Mutating a minibinder against a TIGR03067 domain-containing protein

The target was a TIGR03067 domain-containing protein from Gemmata obscuriglobus.

Target sequence: MVAPAEAKRLVAKHTAALVRTWAADLGSGTREQLTCTAYGSYTVTRTGSGAVTAGGQYEVKGLVGTKGLKLLLTGTSGERNFIVIFEDDELHHPSLEQGVTAVFRKVQ

Starting minibinder: LSAAPLEVYEDAAREAGMSVEEFMEALKPYAEEVMGGYEDELFDDSPEVVATLFNFIIRKYKKEGKDPRIARALRRGLERFLERARRARARSQ

Predicted starting complex, target first:
Amino acid sequence: MVAPAEAKRLVAKHTAALVRTWAADLGSGTREQLTCTAYGSYTVTRTGSGAVTAGGQYEVKGLVGTKGLKLLLTGTSGERNFIVIFEDDELHHPSLEQGVTAVFRKVQ
Amino acid sequence: LSAAPLEVYEDAAREAGMSVEEFMEALKPYAEEVMGGYEDELFDDSPEVVATLFNFIIRKYKKEGKDPRIARALRRGLERFLERARRARARSQ
Repeated sequence: MVAPAEAKRLVAKHTAALVRTWAADLGSGTREQLTCTAYGSYTVTRTGSGAVTAGGQYEVKGLVGTKGLKLLLTGTSGERNFIVIFEDDELHHPSLEQGVTAVFRKVQ
Repeated sequence: LSAAPLEVYEDAAREAGMSVEEFMEALKPYAEEVMGGYEDELFDDSPEVVATLFNFIIRKYKKEGKDPRIARALRRGLERFLERARRARARSQ
């Protein structure tokens, strides 16, 4: 359990870390990028087999453990709860297409 | 602790021949990194969120060279939970 002041500090730290471009290799030459902005927007693109663009807004809803954020995503498919977990230079989040967690890495 | 994570632990503990309490204690350090403990309900129990949490826990447990029987049991428990969730989602559509 994390004290409220530390939880606020961790949320701020992780939220700042989220603001960048992340990339994962999904196999078969397909690469997915997630870009999160400081203004609460996100964009998903895929390369290799063809570009697939998704996007919308994200809102940080709170801390998950000590290493994660609970996010509310809003886009063309409505609202969805989402989590991301930070570990070193990795970002872990759900993959809906294969029922597995995708592991993303920083792209500068 | 919400019902979905507990279901995973219960199935996994049974697979490993352990009590749920013993099984959860073995994984506690790794679970605390991503769940915050049992008093704070931060998930909506969606299969995708549950899978993300437990795949992370399994990865960390294995990376630290811990007991592979416990890691296999947890993965099987997660797989069973996900299969039940997929069937439930298909029936509701």

All structures and binding effects described here were predicted by computation rather than measured.

1. Variant M35L/L42D/D44F showed essentially no change in predicted affinity, and the starting design was kept. In the binder's loop, M35 had grazed target G65, L42 had hydrogen-bonded through its backbone to target K70, and D44 had rested on target N81. None of the replacements made a lasting contact, suggesting that these interactions contributed little at this stage.

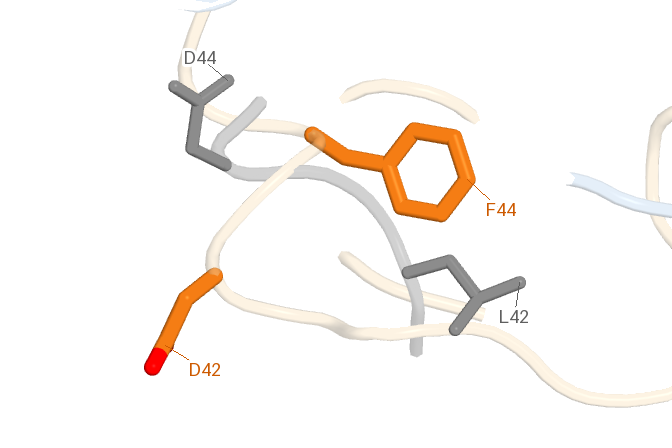
L42D and D44F, with the old binder laid onto the new pose and no target residue near enough to draw; close-ups show old side chains in gray, new ones in orange and target residues in blue. Here and below, any dashes link polar atoms that lie close in one sampled model; the text counts only contacts that most of the models share.

2. The V34M/L42Y/T52Y variant was predicted to bind worse than the starting design and was dropped. Binder V34 had lain against target I85, and T52, in helix 3, against target I83, H93 and P94. A tyrosine may be too bulky for that spot, but the variant could not be placed reliably, so the cause is uncertain.

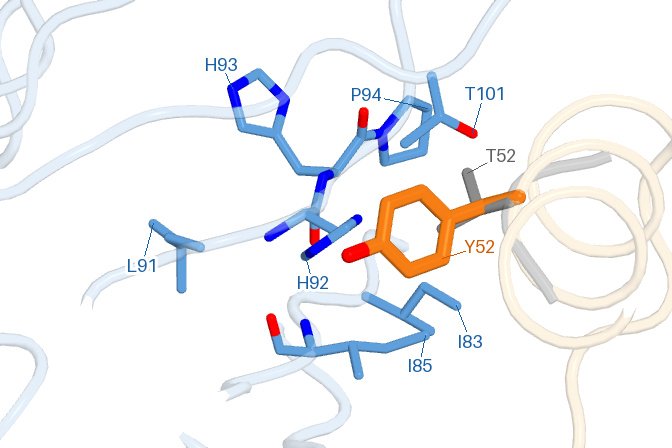
T52Y laid onto the earlier pose, near target I83, H92, H93 and P94.

3. For E33S/E48Q/V49Q, the computed result was a gain over the starting design, and all three mutations were carried forward. Binder S33 kept its backbone hydrogen bonds to target T66 and K67. It gave up the salt bridge from E33 to target K67 but also removed a negative charge near target E87, possibly a favorable trade. In the binder, Q48 only brushed the target, Q49 reached target F82 as well as I83, and G36 gained a backbone bond to target G65.

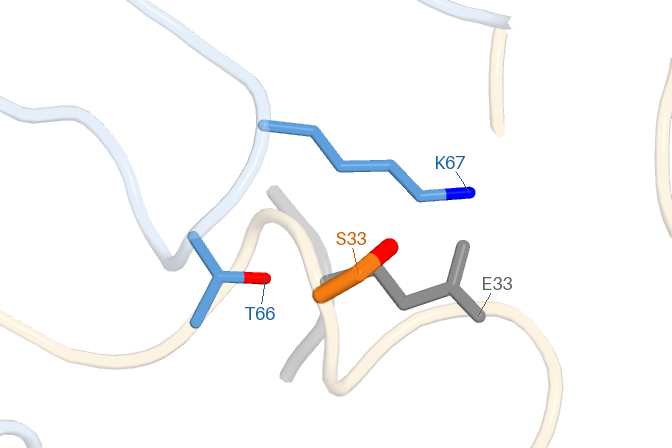
E33S beside target T66 and K67.

4. Following G36F/L42D/N55L, predicted binding fell sharply, and design 3 remained the best design so far. No dependable pose emerged. Glycine permits backbone shapes that phenylalanine resists, which may matter for the bond from binder G36 to target G65. Leucine also cannot make the side-chain hydrogen bond that binder N55 had made with target T101.

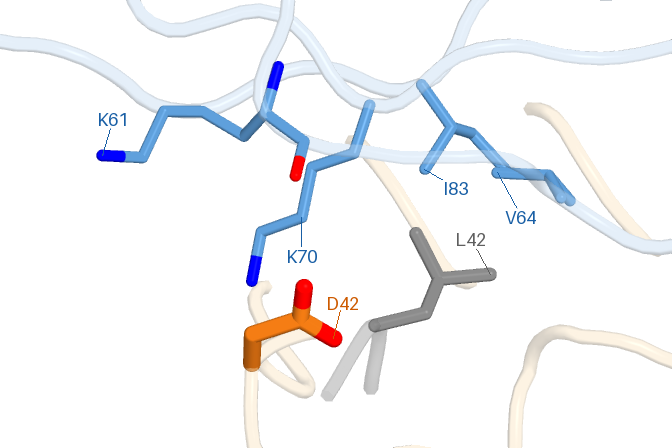
L42D laid onto the earlier pose, near target K61, V64, K70 and I83.

5. Variant Y38R/Q48G/Q49A showed a loss in predicted affinity and was set aside. Binder position 38 made no steady contact either way. Binder A49 still touched target I83 but no longer F82, G48 only skimmed target P94, and the bond from G36 to target G65 disappeared. Shorter side chains probably covered this surface less well, and glycine can destabilize a helix.

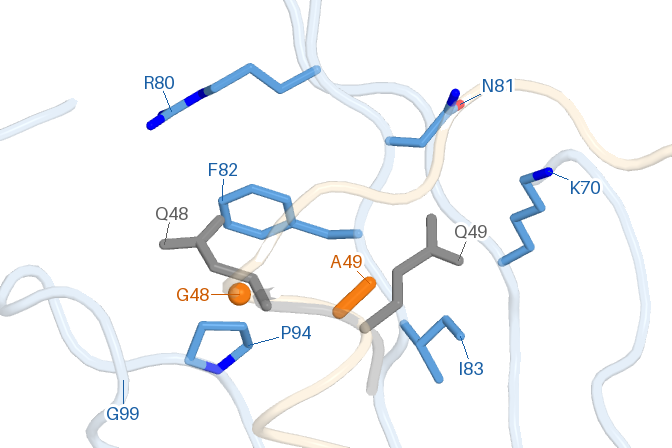
Q49A and Q48G near target F82, I83 and P94.

6. The Y38W/Q49V/R59Y variant was predicted to bind better and became the best design so far. Binder R59 had formed a salt bridge with target E90 but sat near the positive target R105. Y59 hydrogen-bonded to that glutamate instead and packed against target E90, H92 and V103, with no charge to repel. Binder V49 kept the contacts of Q49, and W38 made no lasting ones. The tyrosine is a plausible contributor, though it was not tested alone.

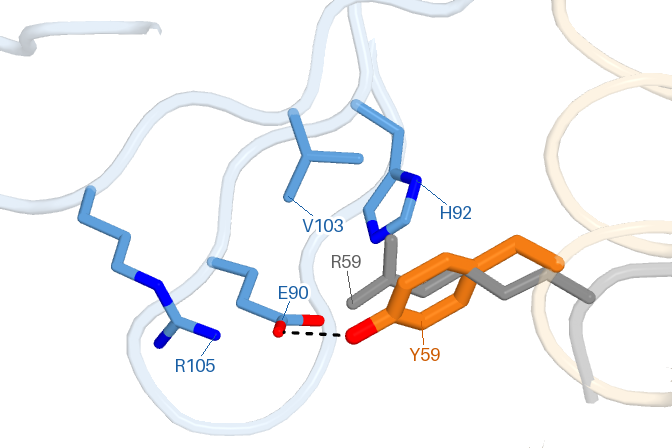
R59Y among target E90, H92, V103 and R105.

7. For A31S, the modelled result was a gain over design 6, and the mutation was kept. Neither alanine nor serine at this position in binder helix 2 touched the target steadily, so the effect was presumably indirect. The backbone bond to target K70 moved from binder L42 to G37, and binder V49 gained contact with target N81.

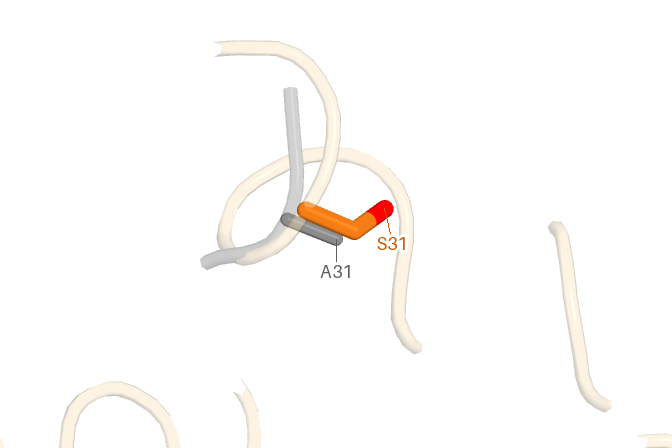
A31S, with no target residue near enough to draw.

8. Following G36F/Y59L/K60R, predicted binding was greatly reduced, leaving design 7 in place. Binder F36 lay against target M1 and V2 instead of bonding to G65, and binder G37 lost its bond to target K70. Binder L59 could not hydrogen-bond to target E90 and only grazed H92 and V103. R60 preserved the lysine's salt bridge to target E87, so the other two mutations are likelier causes.

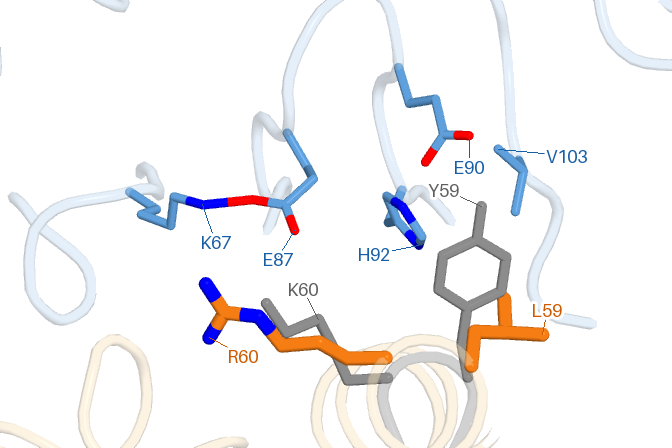
Y59L and K60R near target K67, E87, E90 and H92.

9. Variant S33L showed a loss in predicted affinity and was rejected. The leucine made backbone bonds to target T66 and K67, and some contacts appeared elsewhere. However, binder G37, Q48 and V49 lost their contacts with target K70, F82 and N81, respectively. A larger side chain here may have shifted how the loop sat.

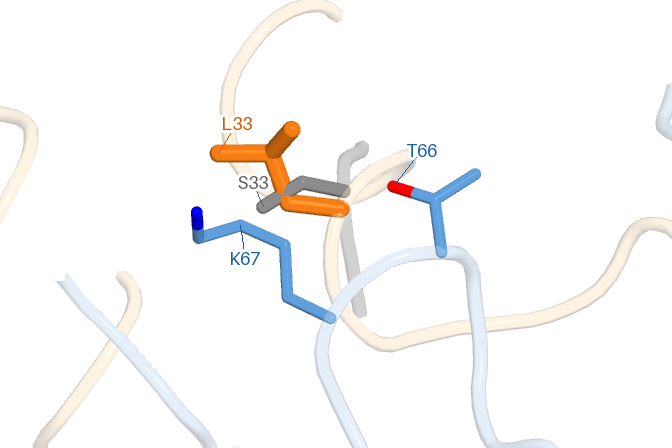
S33L beside target T66 and K67.

10. The S33Y/F43L/N55T variant was predicted to bind far worse than design 7 and was discarded. Binder Y33 still made backbone bonds to the target, but G37 again lost target K70. Binder F43 had spanned target K70 and I83, whereas the smaller L43 reached only K70. Binder T55 touched target T101 without the asparagine's hydrogen bonds to it and to target G99. Any of these changes could have contributed.

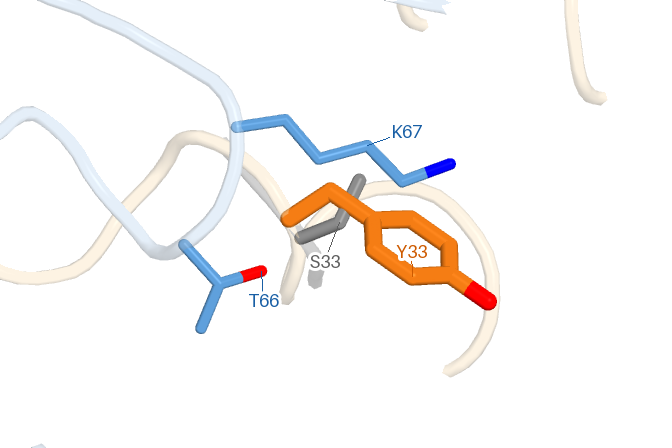
S33Y beside target T66 and K67.

11. For S33E/V34Q/A51L, the computed result was a large loss relative to design 7, which was retained. Binder L51 gained packing against target P94, G99 and V100, but the whole pose shifted. Binder E33 lost the backbone bond to target T66, and polar Q34 left the hydrophobic target I85. The new helix contacts apparently could not compensate for a loosened loop.

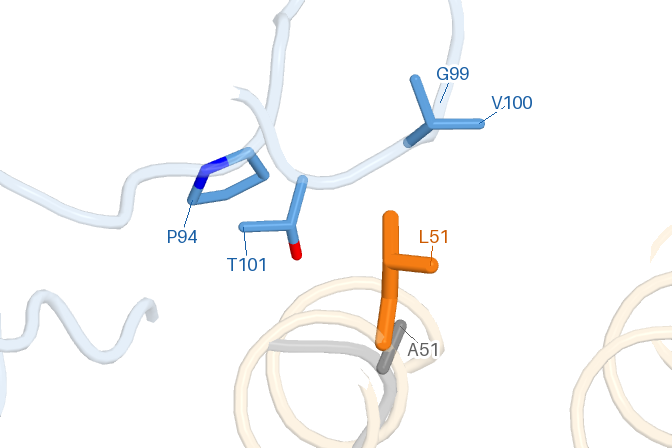
A51L near target P94, G99, V100 and T101.

12. Following V34N, predicted binding dropped steeply, and the mutation was not kept. Binder V34 had packed against target I85, which the asparagine barely reached. The binder's neighboring G36 and G37 also lost their backbone bonds to target G65 and K70. This single mutation suggests that a hydrophobic contact at position 34 anchors the surrounding loop.

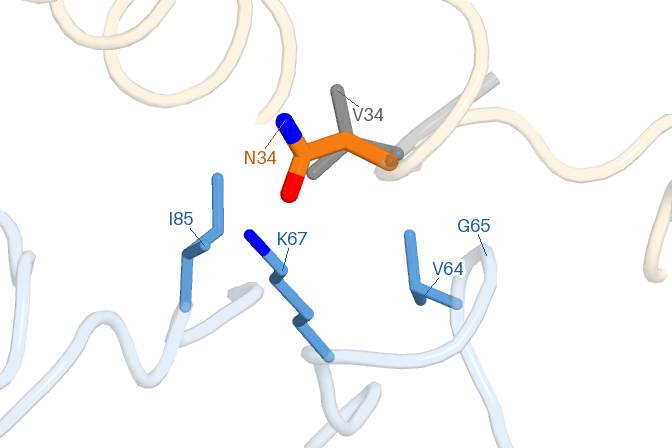
V34N near target V64, G65, K67 and I85.

13. Variant V34I/F43Y/S46L showed a gain in predicted affinity and replaced design 7 as the best design so far. Binder I34 kept the hydrophobic contact with target I85. Y43 lay along target N81, F82 and I83, where F43 had touched K70 and I83, while L46 made no steady contact. Binder S33 and D44 added hydrogen bonds to target T66 and N81. A better-seated loop could explain the gain, but no mutation was isolated.

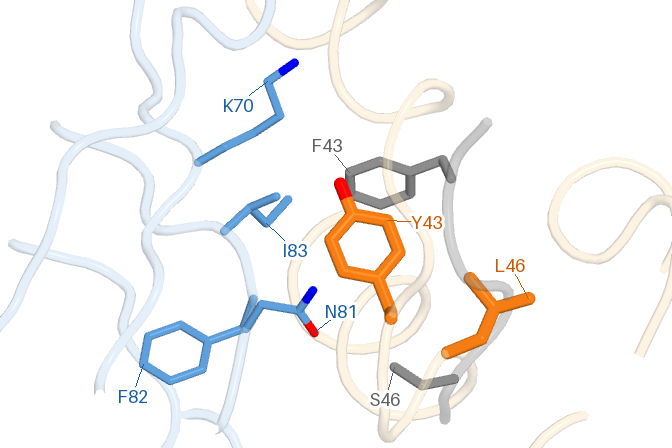
F43Y and S46L, with the old binder laid onto the new pose, near target K70, N81, F82 and I83.

14. The Y43D/F56L/Y59F variant was predicted to bind much worse and was dropped. It had no trustworthy pose, so only the earlier contacts offer clues. The mutations removed the binder ring lying on target N81, F82 and I83, the ring covering target I85, E87 and H92, and the hydroxyl suited to bonding with target E90.

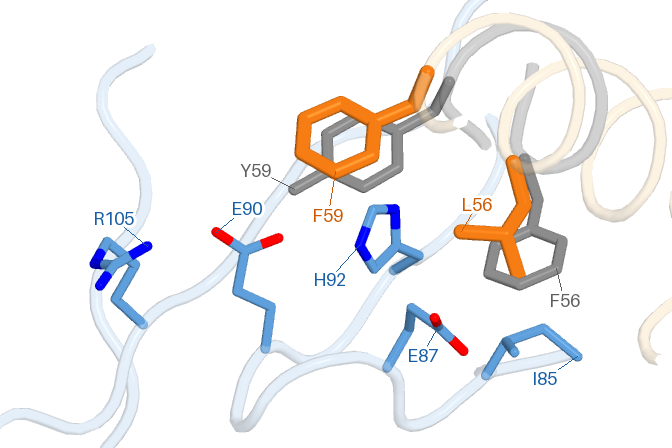
F56L and Y59F near target I85, E87, E90 and H92.

15. For E41D/L42D/E64N, the modelled result was a large loss relative to design 13, which stayed. Binder N64 removed a like charge near target E87, but the shorter D41 no longer reached target K70. The backbone bond at binder position 42 switched from target N81 to K70, and binder G37 and W38 lost target K70 and V64. Loop rearrangement may be responsible, although L42D had been tolerated in design 1.

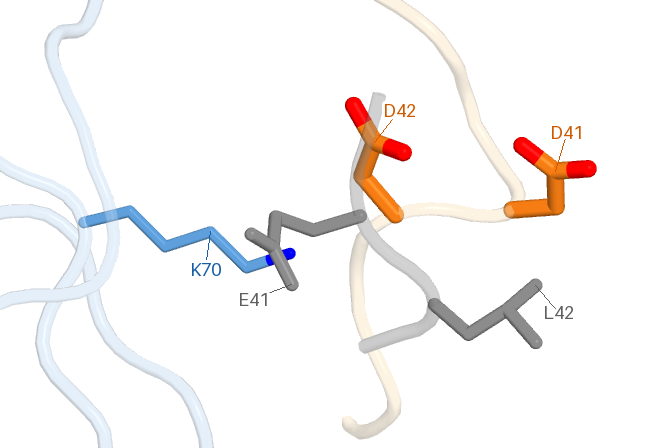
E41D and L42D, with the old binder laid onto the new pose, near target K70.

16. Following S33F/E41K/Y43K, predicted binding was reduced, and the mutations were discarded. Binder F33 abandoned the backbone bonds to target T66 and K67 and settled on target I85, which binder I34 no longer touched. Binder K41 left target K70, perhaps repelled by its charge, and K43 lost the tyrosine's packing.

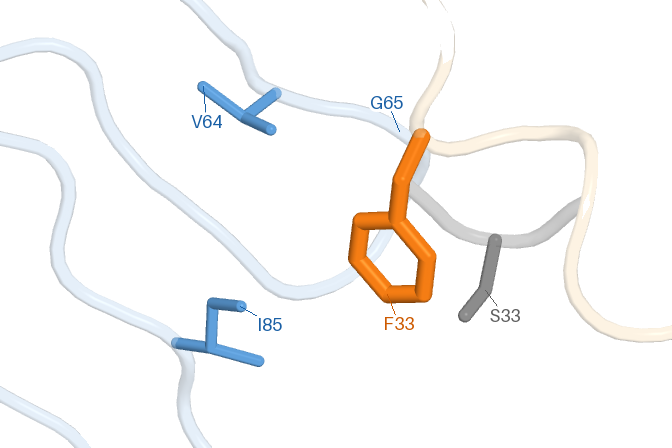
S33F, with the old binder laid onto the new pose, near target V64, G65 and I85.

17. Variant N55S showed about the same predicted affinity, so design 13 was retained. Serine and asparagine both rested against target T101, suggesting that either small polar residue suffices at this binder position.

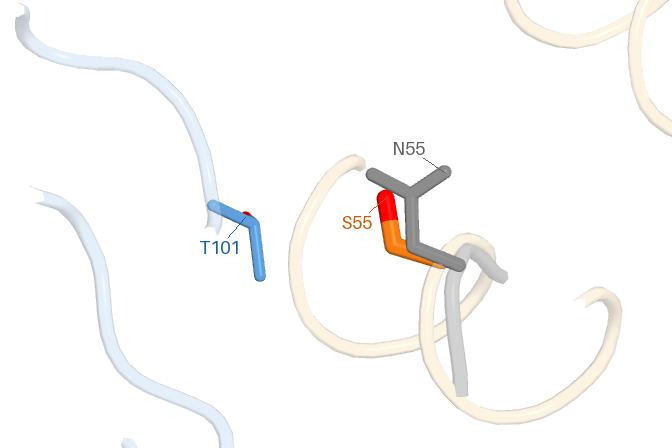
N55S beside target T101.

Design 13 was the best overall. It carried A31S, E33S, V34I, Y38W, F43Y, S46L, E48Q and R59Y, had a confidently modelled interface, and was predicted to bind far better than the starting design.

Final minibinder: LSAAPLEVYEDAAREAGMSVEEFMEALKPYSESIMGGWEDELYDDLPQVVATLFNFIIYKYKKEGKDPRIARALRRGLERFLERARRARARSQ

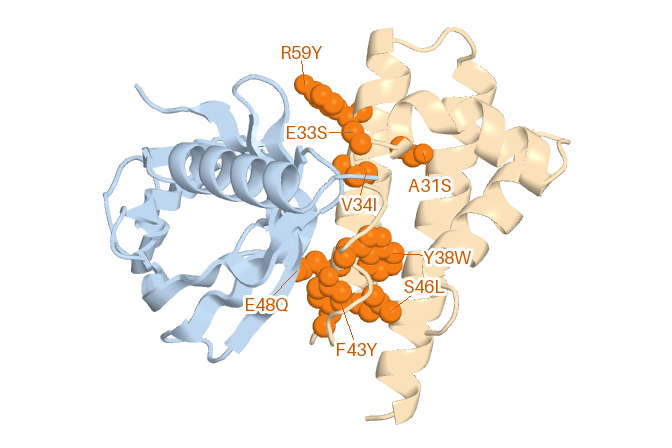
The final complex, with the target in pale blue, the binder in pale orange and side chains that differ from the start as orange spheres.

The predictions favor a binder whose loop hydrogen-bonds through its backbone to target G65, T66, K67 and K70, while helix 3 covers the target strands around I83, I85 and H92. In the loop, they favor a small serine at 33, a branched hydrophobic residue at 34 against target I85, glycine at 36, and an aromatic ring at 43 against target I83. Serine at 31 appears to help indirectly. In helix 3, the favored set is V49 and T52 on target I83, F56 across target I85, E87 and H92, and Y59 bonding to target E90, with either asparagine or serine at 55.

The clearest things to avoid, each predicted to weaken binding on its own, are leucine at binder position 33 and asparagine at 34. Phenylalanine at 36, tyrosine at 52, aspartate or lysine at 41 or 43, and smaller side chains at 56 or 59 also accompanied predicted losses, but only in combination with other mutations.